The target, a bacterial NIPSNAP domain-containing protein: MGQGKGPPQELPARQRMPRMIDTNIRRSHRNIGRTLRSGCVRLHRLRAEPASAWRGVAHPRIRQQQFAHVYKLRLYHVNESKMDSLKARFGDHTDAIFRRHNMKSIGYWSPEDAPSSQNLFIYILAHPSWQEAEKNWAAFQTDPEWQKVKVESEAHGALVDYIDRYFMDPTSFSALN

The starting design, a 68-residue minibinder: MKFKHLYPADDTSDELNQAAAKIILDVMAEHFPDDTGTLTLPVTTPGGEPFTLAFKITKEPRDDDDAA

The site ran across the target's sheet. The binder's first strand paired with target Y108 and S110, its third strand paired with the stretch from target R165 to T171, and its helix lay between them. Its acidic tail reached toward target R74, R89 and W137. All structures and binding effects described here came from prediction, with no laboratory testing.

## Candidate 1

The model said that D14->E, F32->L and D65->I left the interface about as strong as before, so the starting design remained the baseline. Binder L32 rested against target Y166 as the phenylalanine had, suggesting that a ring was not essential there. Position 14 made no lasting contact in either form, and I65 only grazed the target.

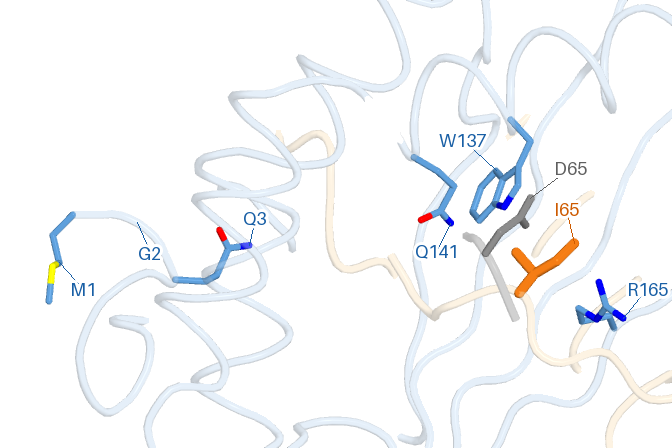
D65->I near target W137, Q141 and R165, with the old side chain gray, the new one orange and target residues blue. Here and below, any dashes link polar atoms that lie close in one sampled model; only those that persist from model to model count as bonds in the text.

## Candidate 2

With T52->S and T58->F in place, predicted engagement was worse than the baseline's, and both were dropped. Binder T58 had packed against target F167 and paired with its backbone, while T52 had only brushed target F173. A bulky ring may have disturbed that pairing, but the candidate had no reliable pose to check.

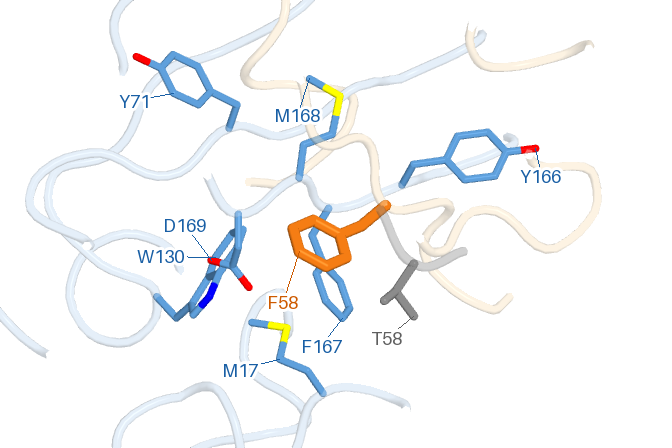
T58->F, overlaid on the earlier pose, near target Y166, F167 and M168.

## Candidate 3

L41->V and A67->D enhanced predicted affinity and became part of the baseline. Binder A67 had simply leaned on target I163. The aspartate formed salt bridges with target R89 and K150 and a hydrogen bond with target Y76, which probably outweighed repulsion from target E154. Position 41 stayed out of the interface, making D67 the likelier contributor.

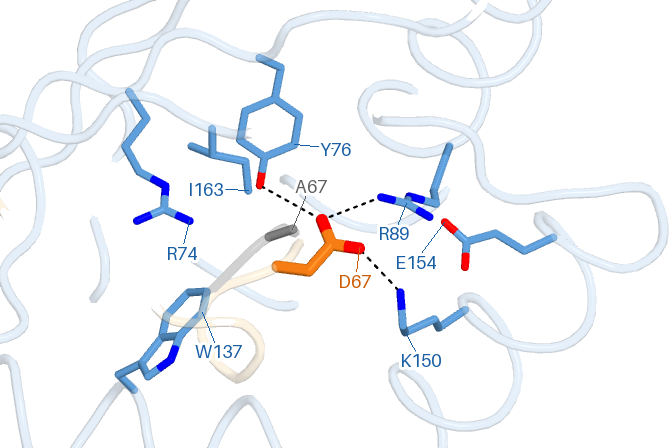
A67->D among target Y76, R89, K150 and E154.

## Candidate 4

Bearing L16->F, P46->L and K59->E, the binder was expected to bind less strongly, and the baseline stood. Binder K59 had formed a salt bridge with target D164, so glutamate may have turned attraction into repulsion. Positions 16 and 46 had made no steady contact, but without a dependable new pose they could not be ruled out.

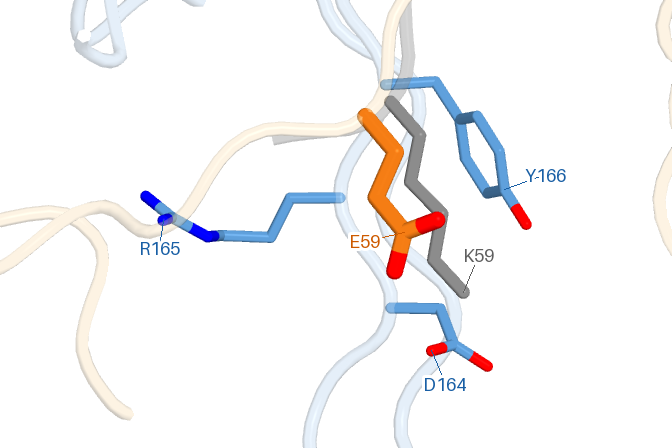
K59->E, overlaid on the earlier pose, beside target D164, R165 and Y166.

## Candidate 5

According to the model, K4->E, Y7->R and R62->F weakened the interface, and none was kept. Binder K4 had lain against target E112, Y7 against target G91 and Y108, and R62 against target Y162. Placing E4 beside another glutamate may have been costly, although the model settled on no clear pose.

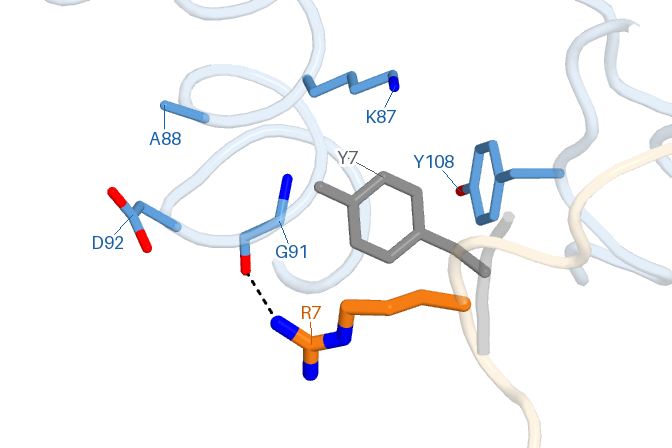
Y7->R near target K87, G91 and Y108.

## Candidate 6

With G37->V, T38->E and D64->A, the target was predicted to be engaged better, and this became the baseline. The backbone of binder A64 gained a hydrogen bond to target R165, where the aspartate had made no steady contact. Positions 37 and 38 remained off the interface, though valine suits a strand better than glycine and may have steadied the fold.

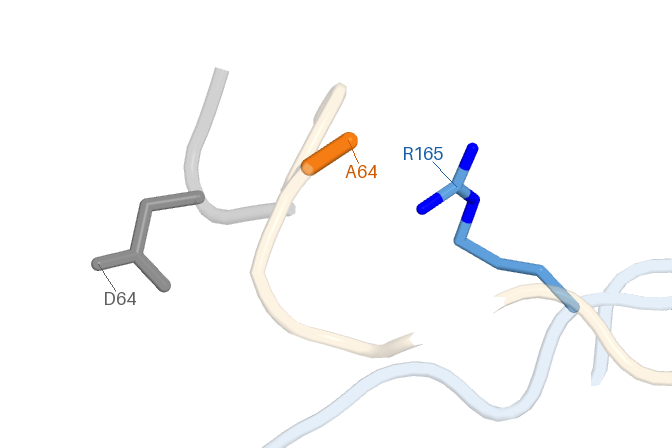
D64->A beside target R165, with the old binder overlaid on the new pose.

## Candidate 7

Q18->H, T40->F and A54->M reduced predicted affinity and were discarded. Binder M54 packed against target T171 and F173 but lost the alanine's backbone pairing with target S172. F40 reached target W54, and H18 grazed target I106. As the pose shifted, binder N17 and A20 let go of target W109, and I24 left target I122, which may have outweighed the added packing.

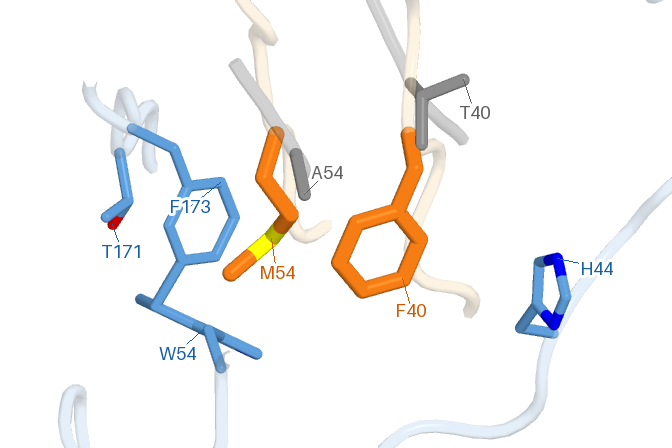
A54->M and T40->F near target W54, T171 and F173, with the old binder overlaid on the new pose.

## Candidate 8

Carrying K22->L, L25->F and I57->F, the binder bound less strongly in the model, so the baseline stayed. Binder F57 added target L73 to the isoleucine's contacts with target Y166 and M168, while positions 22 and 25 made none. However, binder V27 lost target L73 and Y166, and N17 lost its hydrogen bond to target W109. The larger rings may have displaced the helix.

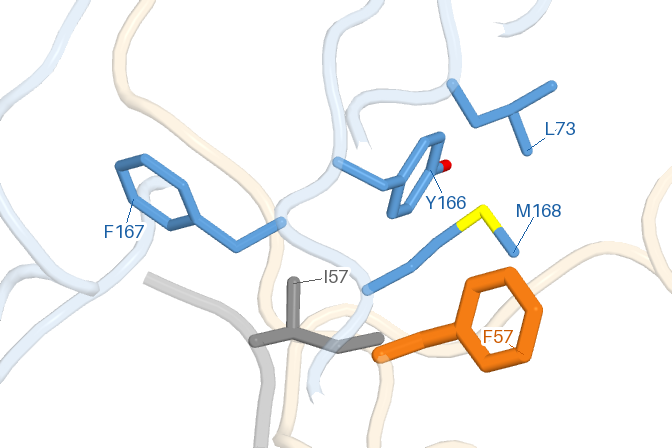
I57->F against target L73, Y166 and M168.

## Candidate 9

The model said that Y7->G, A54->S and D65->E strengthened the interface, and all three entered the baseline. Binder S54 kept the alanine's backbone bonds and added a hydrogen bond to target S172, a plausible benefit of a small hydroxyl beside polar residues. G7 gave up the tyrosine's packing on target F90, G91 and Y108 but paired with the Y108 backbone, so the ring appeared dispensable. E65 remained peripheral.

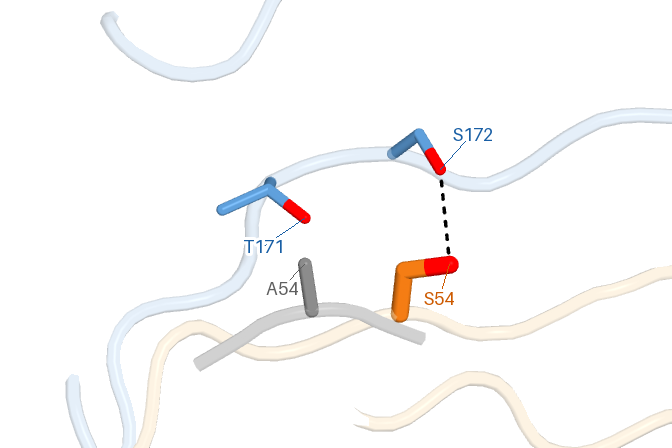
A54->S beside target T171 and S172.

## Candidate 10

With F3->W and P61->E in place, predicted engagement was far worse, and both were rejected. Binder W3 retained the phenylalanine's contacts with target S110, P111 and I122 and also reached target W109. It may have crowded the helix, since binder N17 and A20 lost target W109 and I24 lost target I122. E61 also lacked the proline's backbone hydrogen bond to target R165, so either mutation could have been responsible.

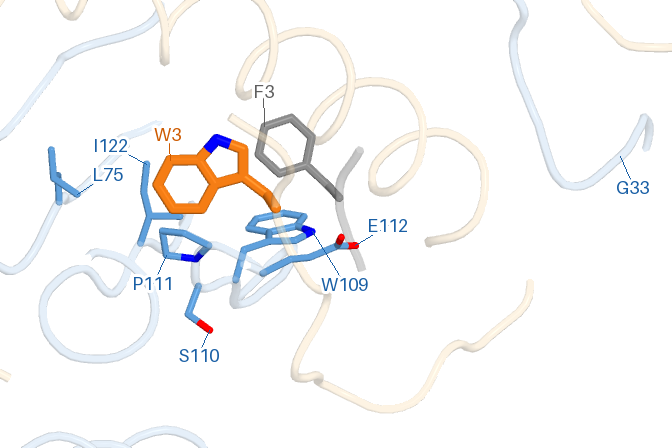
F3->W against target W109, S110, P111 and I122.

## Candidate 11

E30->F, P33->M and D67->Q lowered computed affinity, leaving the baseline unchanged. Binder Q67 hydrogen-bonded to target R89 and packed against target Y76, V160 and I163, but it could not make the aspartate's salt bridges with target R89 and K150. Since positions 30 and 33 stayed off the interface, the result supported a role for negative charge at 67 without isolating it.

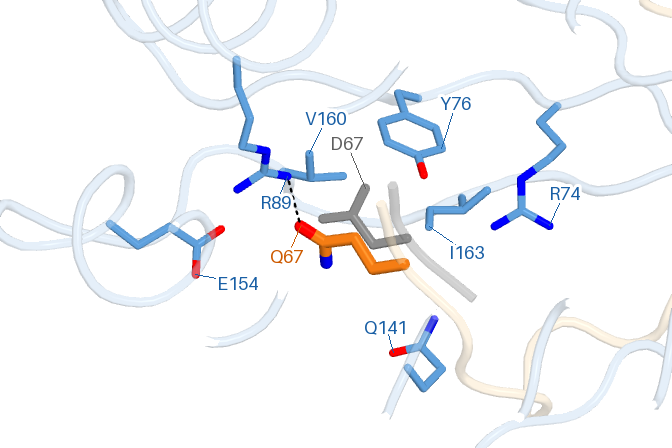
D67->Q among target Y76, R89, V160 and I163.

## Candidate 12

Bearing L16->F and L25->W, the binder was predicted to bind far less strongly, and neither was retained. Binder F16 touched target I106 as the leucine had, position 25 had no steady contact in either form, and N17 lost its bond to target W109. These contacts hardly explained so large a drop, though two bulky side chains may have strained the helix's packing.

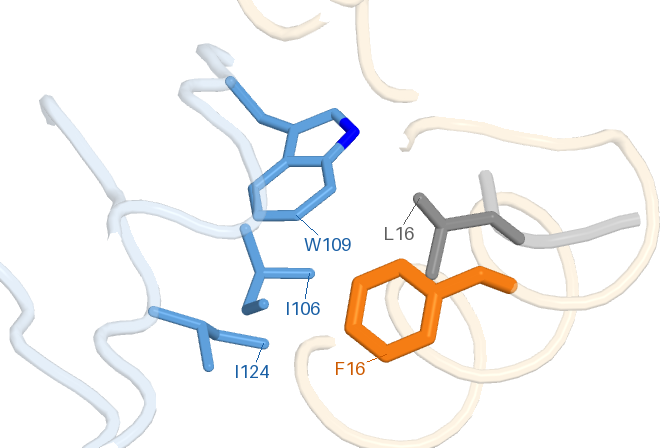
L16->F near target I106, W109 and I124, with the old binder overlaid on the new pose.

## Candidate 13

In the model, I23->V and S54->H left the interface about equally strong, and the baseline was retained. Binder H54 preserved the backbone pairing with target T171 and S172, trading the serine's side-chain hydrogen bond for packing on target S172 and F173. V23 settled against target M168, which the isoleucine had only brushed. Position 54 thus seemed to accept a larger residue while the pairing held.

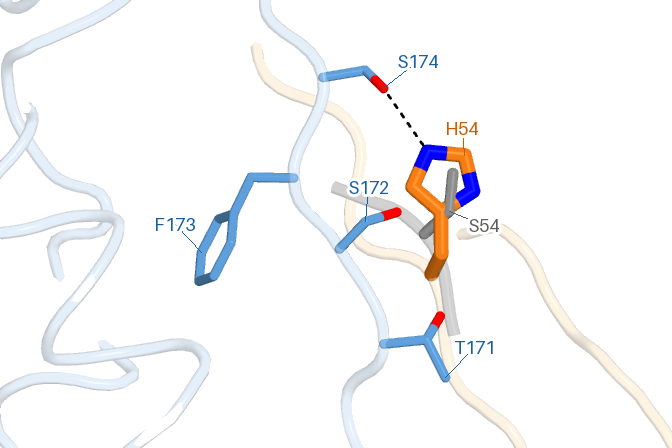
S54->H beside target T171, S172 and F173.

## Candidate 14

With D10->R, F55->M and D66->R, modelled engagement fell below the baseline's, and the set was dropped. Binder R66 exchanged salt bridges with target R74 and R165 for one with target E134, and sat near the like-charged target K72. M55 kept target M168 and P170 but lost the ring's contacts with target Y71 and D169. R10 gained a salt bridge with target D95, apparently too little compensation, and binder N17 again lost target W109.

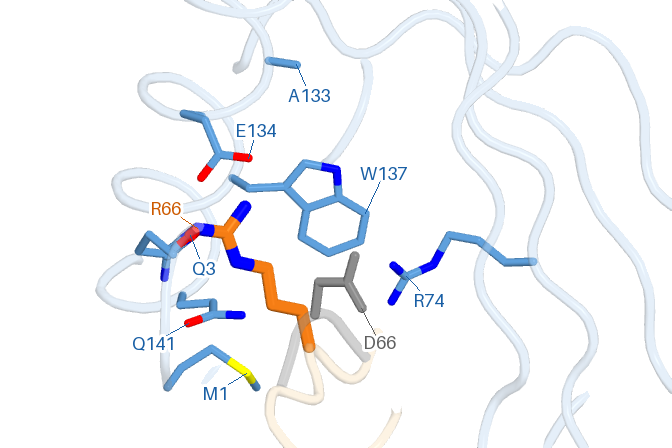
D66->R near target R74, E134 and W137.

## Candidate 15

K22->Y and F51->W reduced expected affinity and were not adopted. Binder W51 kept the phenylalanine's contacts with target F173 and A175 but lost target S174, so the larger ring added no partners. Position 22 remained away from the target. The hydrogen bond from binder N17 to target W109 disappeared, perhaps through the shift in pose.

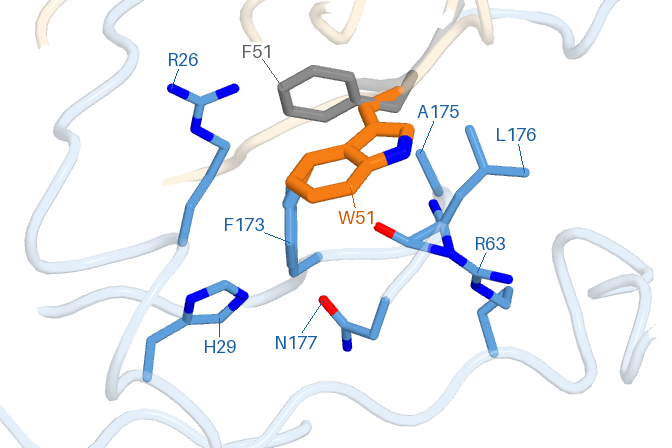
F51->W near target F173, A175 and L176, with the old binder overlaid on the new pose.

## Candidate 16

Carrying P42->D and A64->I, the binder was predicted to bind more strongly and became the baseline. Neither new side chain made steady target contact, so any benefit was probably indirect. In the shifted pose, binder T12 bonded to the backbone of target I106, L16 packed on target L176, and T52 paired with target A175. Binder P50 lost target L176, and F51 lost target F173.

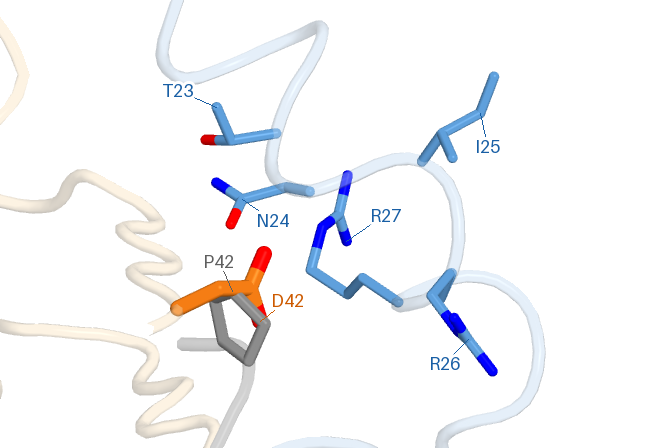
P42->D with target residues T23 to R27.

## Candidate 17

The model said that L53->F and K56->N weakened the interface, so both were set aside. Binder F53 packed against target L176 as the leucine had. N56 kept the backbone pairing with target D169 and added contact with target T171. The contacts offered no clear explanation.

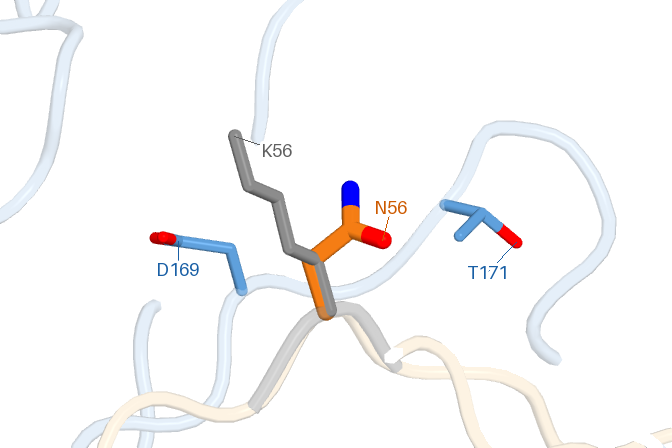
K56->N beside target D169 and T171, with the old binder overlaid on the new pose.

## The resulting design

Candidate 16 was the best overall, with a confidently modelled interface and far better predicted binding than the start. It carried Y7->G, G37->V, T38->E, L41->V, P42->D, A54->S, D64->I, D65->E and A67->D.

Its sequence: MKFKHLGPADDTSDELNQAAAKIILDVMAEHFPDDTVELTVDVTTPGGEPFTLSFKITKEPRDIEDDA

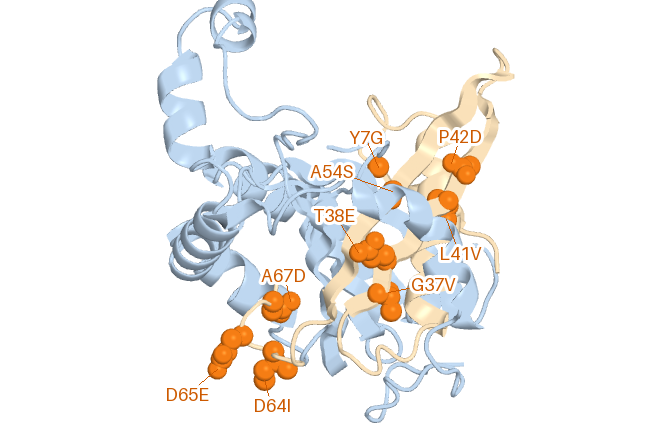
The final complex, with the target pale blue, the binder pale orange and side chains that differ from the start as orange spheres.

## What the target wanted

The predictions favored backbone pairing on both sides of the site: binder positions 2 to 7 along target Y108 to E112, and 52 to 60 along target R165 to A175. Hydrophobic side chains supported it, with binder F3 on target P111 and I122, L6 on target Y108 and F121, and F55 and I57 around target M168. Serine or histidine suited position 54.

On the helix, they favored a small A20 and aliphatic I24 against target W109, with V27 on target L73 and Y166. Every candidate that lost the hydrogen bond from binder N17 to target W109 was predicted to bind worse.

Toward the tail, they favored acids: binder E60 for target K72 and R165, D66 for target R74 and R165, and D67 for target R89 and K150. Basic residues at 59 and 62 suited the neighborhood of target D164.

The predictions disfavored reversing the charge at 59 or 66, neutralizing 67, and placing larger aromatics at 3, 16, 25, 51, 53, 57 or 58, even where these added contacts. Because mutations always came in groups, each of these preferences remained an inference.